A binder at this site must cover a largely nonpolar helical surface while accommodating the charged and polar groups set among its leucine, methionine and aromatic side chains. The target is a Sphingomonas protein annotated as a Tat (twin-arginine translocation) pathway signal sequence, possibly one domain of it, and the binder is a 69-residue helical minibinder.

Target sequence: MITHTTRRALIGGAGLFAVAGGIAITSQAKGATLPAVDRTAWDQAFKAMTEANRAYDAAEVWYDRADTAGTATDAMYAEYERYGEAQYETTWTLFAIPAPDRMALLWKTEYLFGDHMGANGSSPSWAAHVMEWYMADQRRLLGQEAR

Starting binder sequence: MEEYSPEIEEALEEAEEDLDEIIEEAEEEGDPEDVLEAIFEYIMSQDNPEVRIFAAKQYLRVFRRYFLA

Folding the sequences together gives this model.
């Protein structure tokens, strides 16, 4: 359950995406050869997101303790927000990388359409960017020529 | 299931009927990827969060059925 007391920076900073890094790979989806996909960029981004998620979770515990004790400062809040920004940035970087295979596509699918973050998404502009990347992956990996 | 308002329950019943029709029609025309696209377009057309969640579950079910074996 999201409280209304702390305003997370869910948007805005997304302009830091490594748009150039992952997107160029899609030009190689001459479909019939999917099994020979280089996973390096995806795996690196996935690890970065996983580490950022863990750091953000720890920062949330740390900040919540201070907030509950009445000792939270503006500087502590700003540091907590930096972790949230990093988590957001690494997630968008990962989504911008073409999924190398159907298991990576499954991860994107469950992220977008699963209960925890799902299709109940908050913003059309958020959905439009992410959904364009997702649909390109879906067509490339699941289209008739990939079967 | 927990109590939804009557309005939400009715919306979910309509969504179930609509999605069943969309899925059946797309399956008859034969390409499972087209089924996913039709459900995706349905999700994007809906404002009701509960309907979107329900449709997203159908999307995942179809994905798993046809593309993960």
């Amino acid at each position: 359950m999201i409280t209304h007391t702390t305003r997370r920076a869910l948007i805005g900073g997304a302009g830091l995406f490594a748009v150039a890094g992952g997107i160029a790979i899609t030009s190689q989806a001459k479909g019939a050869t999917l099994p020979a996909v280089d996973r390096t960029a995806w795996d690196q981004a996935f690890k970065a997101m996983t580490e950022a998620n863990r750091a953000y979770d720890a920062a949330e515990v740390w900040y919540d303790r201070a907030d509950t004790a009445g000792t939270a400062t503006d500087a502590m809040y700003a540091e907590y927000e930096r972790y949230g920004e990093a988590q957001y940035e690494t997630t968008w970087t990962l989504f911008a990388i073409p999924a190398p295979d159907r298991m990576a596509l499954l991860w994107k699918t469950e992220y977008l359409f699963g209960d925890h973050m799902g299709a109940n998404g908050s913003s059309p502009s958020w959905a439009a960017h992410v959904m364009e990347w997702y649909m390109a992956d879906q067509r490339r990996l699941l289209g008739q020529e990939a079967r | 299931m927990e109590e939804y308002s009557p309005e939400i329950e009715e919306a979910l019943e309509e969504a179930e009927e609509d999605l069943d029709e969309i899925i059946e029609e797309a399956e008859e025309e034969g390409d499972p990827e087209d089924v996913l696209e039709a459900i995706f377009e349905y999700i994007m057309s809906q404002d009701n969060p509960e309907v979107r969640i329900f449709a997203a579950k159908q999307y995942l079910r179809v994905f798993r059925r046809y593309f993960l074996a």

All structures and effects on binding are computed, and none has been tested experimentally. Each step makes a substitution in the parent, the best binder so far, and only improvements are carried forward.

## Step 1: D31F

D31F replaces a binder loop aspartate that forms a salt bridge with target Arg147. The substitution is predicted to destabilize the complex severely. No reliable binding mode emerges, perhaps because an aromatic ring cannot replace a negative charge beside this basic part of the target.

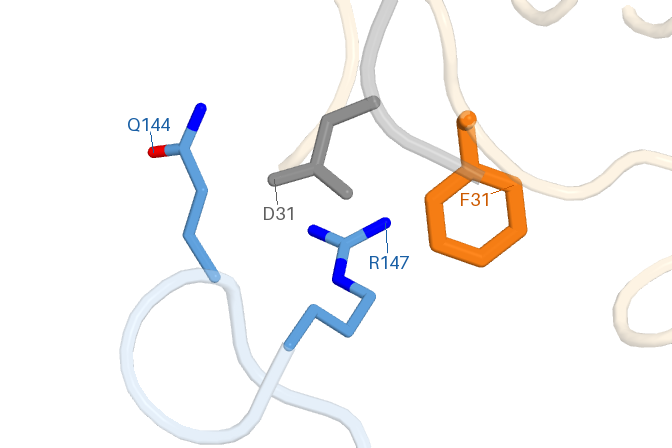
D31F laid onto the parent's pose, with the old side chain in gray, the new one in orange and target Gln144 and Arg147 in blue. Throughout, dashed lines are the polar contacts of just the one model drawn; some don't hold up in repeat predictions, and the text doesn't count them.

## Step 2: F67L

F67L replaces a ring in binder helix 3 that rests against target Leu142 and Arg147. The variant is predicted to bind about as well as the parent and is not retained. Leu67 instead meets target Arg102 and Leu106, suggesting an even exchange of packing.

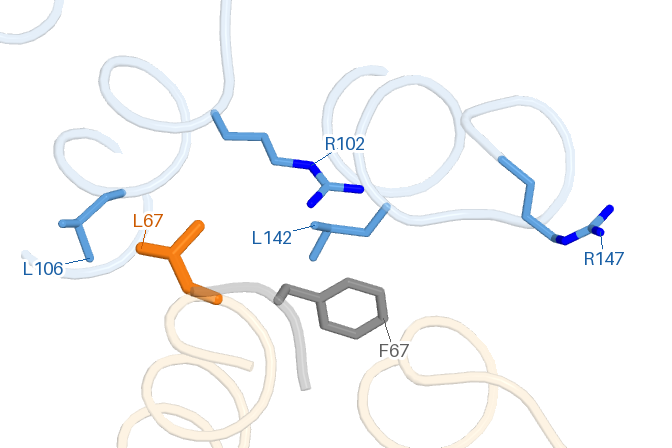
F67L with target Arg102, Leu106, Leu142 and Arg147.

## Step 3: E33A

E33A truncates a glutamate in binder helix 2 that hydrogen-bonds to target Gln138 and contacts Leu142. The predicted outcome for target engagement is an improvement, and the variant becomes the parent. Ala33 only grazes those residues, while binder Phe40 gains contact with target Tyr134 and binder Leu60 leaves Phe113. A small side chain may let the helix seat more comfortably.

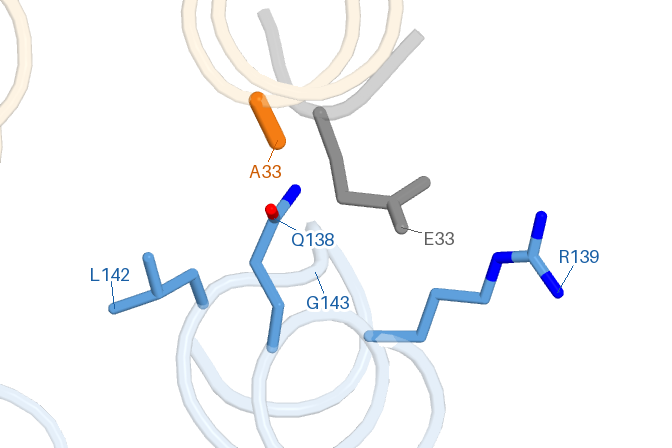
E33A with target Gln138, Arg139, Leu142 and Gly143.

## Step 4: F63E

F63E puts a carboxylate in binder helix 3, where phenylalanine lies against target Leu105, Leu106 and Leu142. The modeled complex is greatly destabilized. The variant cannot be placed with confidence, probably reflecting the cost of losing the ring and burying a charge among leucines.

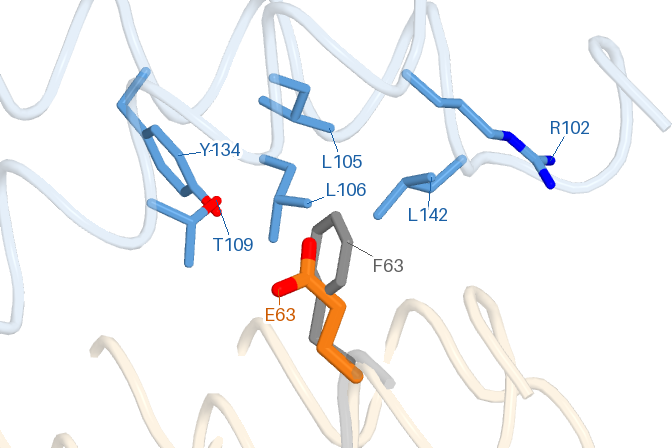
F63E laid onto the parent's pose, with target Leu105, Leu106, Thr109 and Leu142.

## Step 5: A33K

A33K lengthens the binder alanine that lightly touches target Gln138 and Leu142. The variant is expected to bind less well. Lys33 reaches target Gly143, the binder shifts, and both the Asp31 salt bridge to target Arg147 and the Tyr59 hydrogen bond to target Gln138 disappear. Since alanine is preferred to both glutamate and lysine, size may matter more than the sign of the charge.

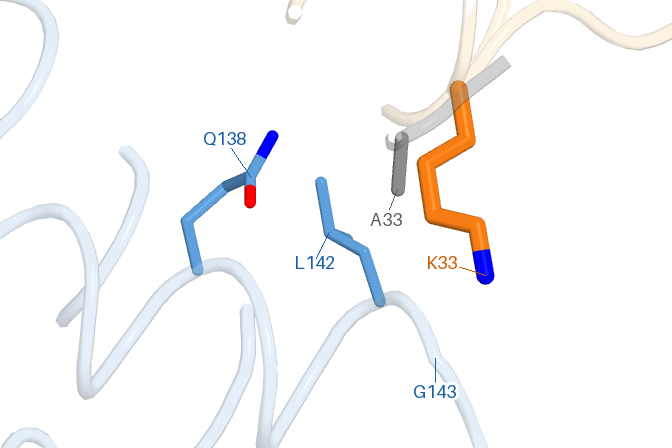
A33K with target Gln138, Leu142 and Gly143.

## Step 6: F63I

F63I places a branched aliphatic side chain where binder Phe63 meets target Leu105, Leu106 and Leu142. The computed outcome for engagement is a large loss. As with glutamate, no dependable pose is found. Hydrophobicity alone thus seems insufficient, and the leucines may require the reach and flat shape of the ring.

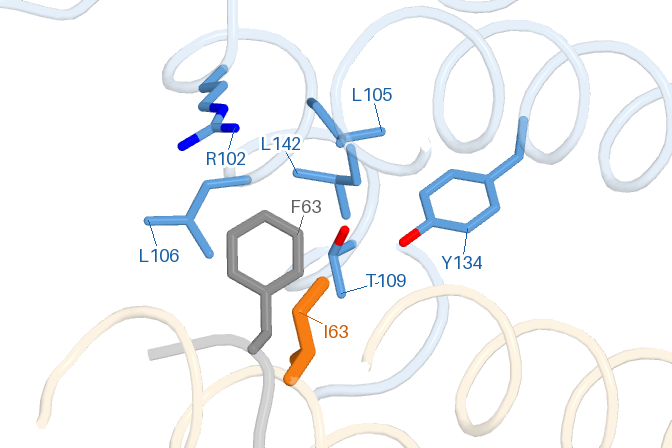
F63I with target Leu105, Leu106, Tyr134 and Leu142.

## Step 7: I53W

I53W enlarges a residue in binder helix 3 that contacts target Gly118. The predicted stability of the complex is essentially unchanged, and Ile53 stays. Trp53 lies against target Phe113 and His116, and binder Leu60 regains Phe113, but this packing brings no evident net benefit.

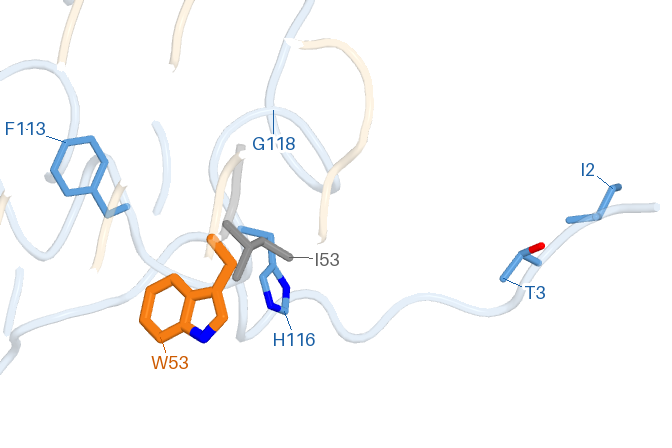
I53W with target Phe113, His116 and Gly118.

## Step 8: K57V

K57V replaces a lysine in binder helix 3 that has no persistent target contact. The variant is predicted to bind more weakly, and its placement is uncertain. The contacts do not explain this, although lysine may support the binder's own helix or charge balance.

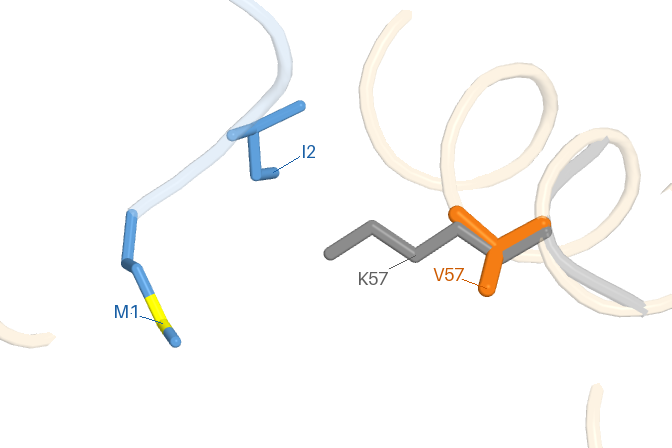
K57V laid onto the parent's pose, with target Met1 and Ile2.

## Step 9: A56F

A56F adds a ring to the alanine in binder helix 3 that sits against target Phe113. The modeled outcome for engagement is a loss. Phe56 spreads over target Thr109, Glu110, Phe113 and Gly114, while binder Leu60 loses Thr109. The ring probably crowds a space that a methyl group already suits.

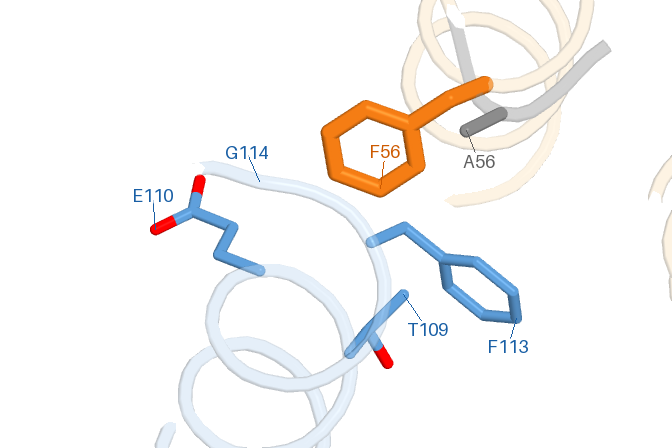
A56F with target Thr109, Glu110, Phe113 and Gly114.

## Step 10: K57F

K57F introduces an aromatic residue at binder Lys57, which lacks a consistent partner on the target. The substitution is predicted to destabilize the complex. Phe57 finds no partner either. With valine also disfavored, the shared cause may be removal of a charged, helix-friendly residue.

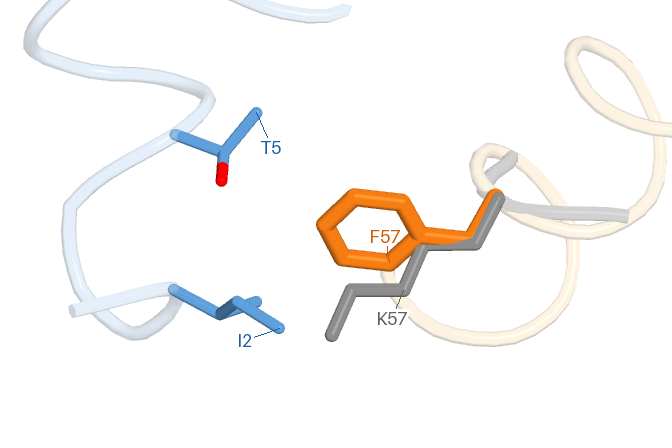
K57F with the parent laid onto the new pose, showing target Ile2 and Thr5.

## Step 11: Y59L

Y59L replaces a tyrosine in binder helix 3 that contacts target Thr109, Phe113 and Tyr134 and hydrogen-bonds to Tyr134 and Gln138. The variant is computed to bind worse. Leu59 retains only Phe113. The ring and the hydroxyl may both contribute, but this substitution removes them together.

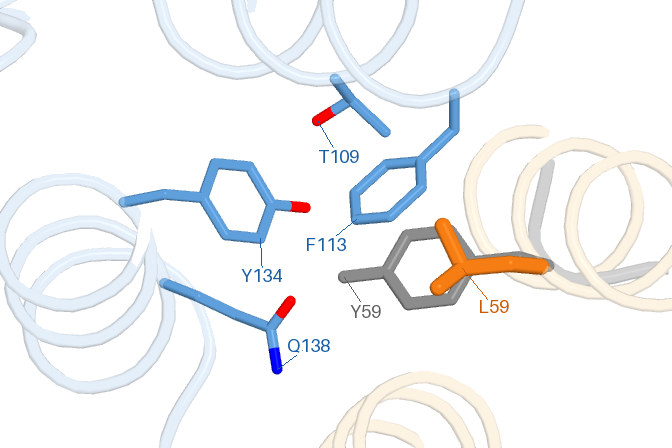
Y59L with target Thr109, Phe113, Tyr134 and Gln138.

## Step 12: F67Y

F67Y adds a hydroxyl to binder Phe67, which in this parent touches target Arg102, Leu142 and Arg147. The predicted outcome for engagement is no appreciable change, so Phe67 remains. The binder shifts, and Tyr67 keeps only Leu142. Together with the leucine variant, this suggests that the position tolerates different bulky side chains.

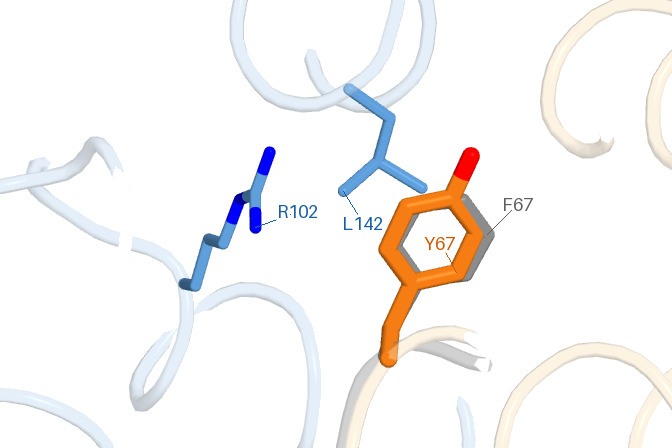
F67Y with the parent laid onto the new pose, showing target Arg102 and Leu142.

## Step 13: R64Y

R64Y replaces an arginine in binder helix 3 that pairs with target Glu110 in the starting design but has no stable contact in the parent. The substitution is predicted to stabilize the complex, making E33A/R64Y the parent. Tyr64 lies against Glu110 and hydrogen-bonds to it, while binder Leu60 and Phe63 gain target Phe113 and Thr109, respectively. The less flexible side chain may settle the helix enough to offset losses that include the Tyr59 bond to target Gln138.

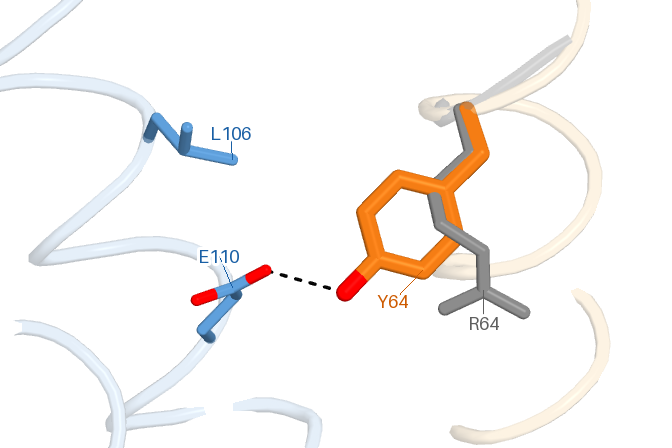
R64Y with the preceding parent laid onto the new pose, showing target Leu106 and Glu110.

## Step 14: L36M

L36M alters a leucine in binder helix 2 that only brushes target Gln138 and Leu142. The variant is expected to bind more weakly. Met36 touches them just as lightly, and the binder shifts, restoring Phe40 packing with target Tyr134 and the Tyr59 bond to target Gln138. These contacts do not account for the loss.

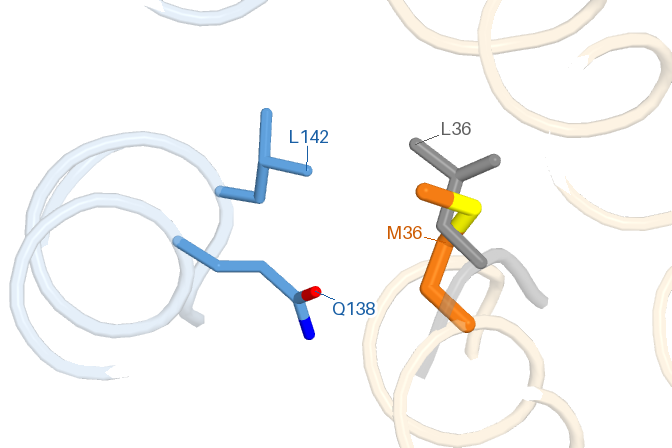
L36M with target Gln138 and Leu142.

## Step 15: Y66D

Y66D replaces a tyrosine in binder helix 3 that makes no lasting target contact. The computed outcome for engagement is a large loss. No credible pose results, and interface contacts offer no explanation. Aspartate is a poor helix former and may disturb the segment carrying binder Phe63 and Phe67.

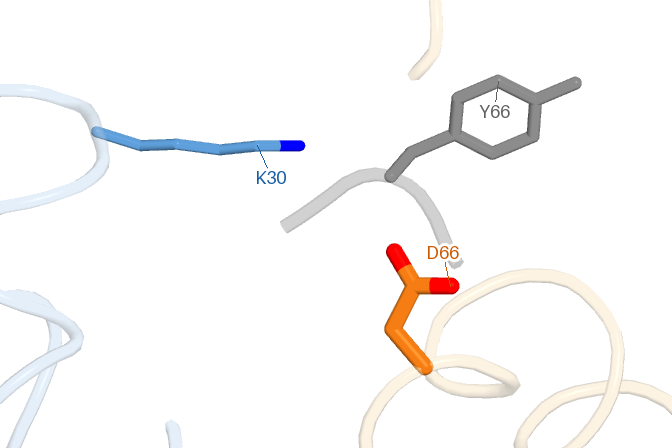
Y66D laid onto the parent's pose, with target Lys30.

## Step 16: F40I

F40I replaces a ring in binder helix 2 that contacts target Phe113, Met131 and Met135. The modeled complex is stabilized, and the substitution joins the parent. Ile40 keeps these partners and adds Tyr134. Binder Asp31 gains a salt bridge to target Arg139 and a hydrogen bond to the Gln144 backbone, although binder Ala33 and Phe67 lose target Leu142. The smaller side chain may allow helix 2 and the preceding loop to fit more closely.

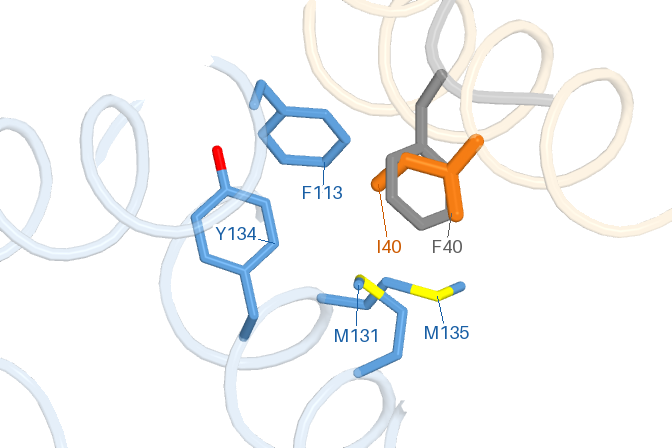
F40I with target Phe113, Met131, Tyr134 and Met135.

## Step 17: E29S

E29S shortens a glutamate in binder helix 1 that has no regular target partner. The variant is predicted to bind about the same and is not kept. Ser29 skims target Gln144 and binder Asp31 gains Gly143, contacts that are probably too marginal to matter.

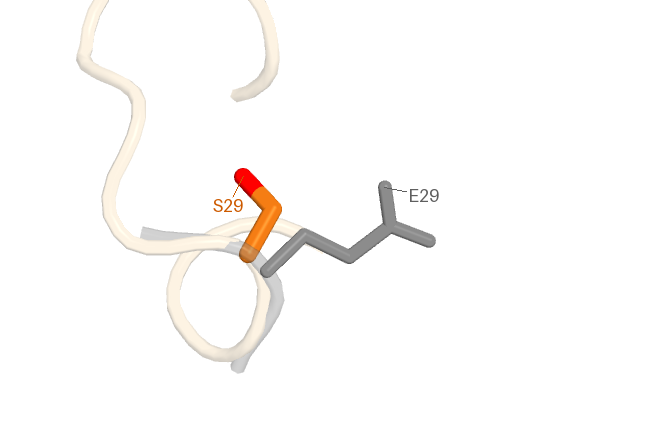
E29S, with no target residue near enough to draw.

## Step 18: L68N

L68N puts a polar residue near the end of binder helix 3, where leucine makes no sustained target contact in the parent. The modeled outcome for engagement is essentially no change, and Leu68 stays. Asn68 also remains unengaged, consistent with a peripheral position.

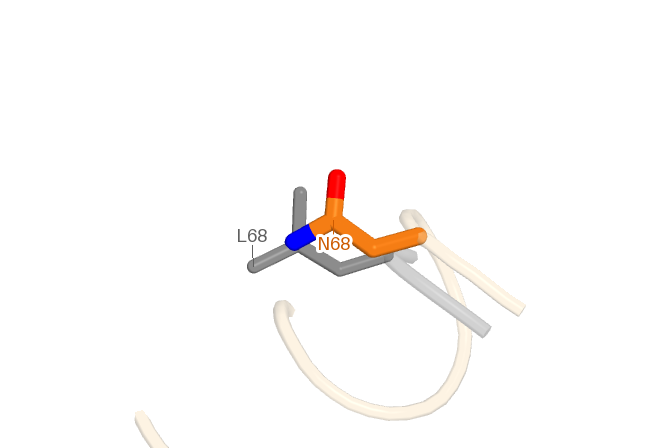
L68N, with no target residue near enough to draw.

## Step 19: E37D

E37D shortens a glutamate in binder helix 2 that rests on target Met135 and forms a salt bridge with Arg139. The complex is predicted to be about as stable as before, so Glu37 is retained. Asp37 preserves both interactions and hydrogen-bonds to target Gln138, while the binder Phe67 backbone loses its bond to Arg102. Either carboxylate appears able to serve here.

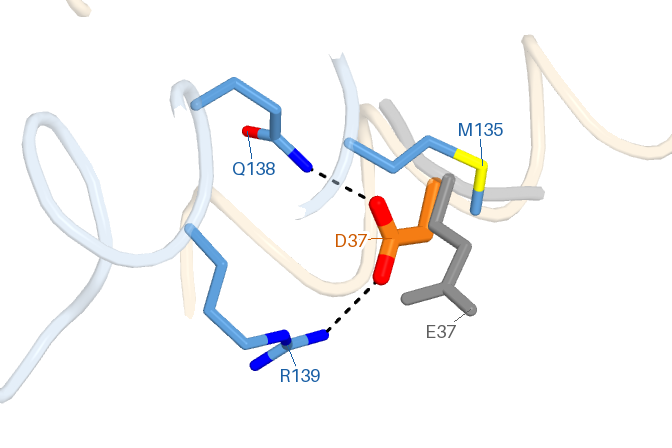
E37D with target Met135, Gln138 and Arg139.

## Final design and preferences of the site

The best design is E33A/F40I/R64Y. It is predicted to bind far better than the starting design, and its interface is modeled with confidence.

Final binder sequence: MEEYSPEIEEALEEAEEDLDEIIEEAEEEGDPADVLEAIIEYIMSQDNPEVRIFAAKQYLRVFYRYFLA

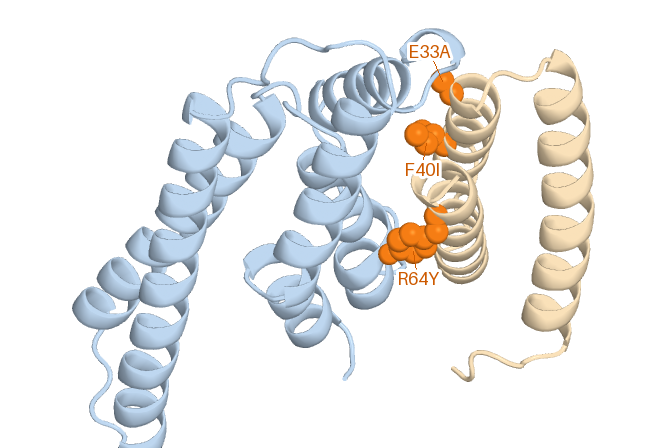
The whole final complex, with the target in pale blue, the binder in pale orange and the side chains that differ from the start as orange spheres.

The predictions favor a nonpolar binder face with carefully matched side-chain sizes. Phe63 covers target Leu105, Leu106 and Leu142, and Tyr59 combines packing around target Phe113 with a hydrogen bond to Tyr134. Elsewhere smaller residues are preferred: isoleucine over phenylalanine at binder position 40, against target Met131 and Met135, and alanine at positions 33 and 56.

Around this face, the models favor binder Tyr64 against target Glu110, and acidic residues at binder positions 31 and 37 opposite target Arg139. Binder positions 29, 53, 67 and 68 tolerate the substitutions tried. The predictions argue most strongly against replacing Asp31 with a ring, removing the ring of Phe63, or introducing aspartate at position 66. They also disfavor leucine at 59, bulk at 33 or 56, methionine at 36, and hydrophobic replacements for Lys57, which, like Tyr66, appears to matter despite lacking a steady contact with the target.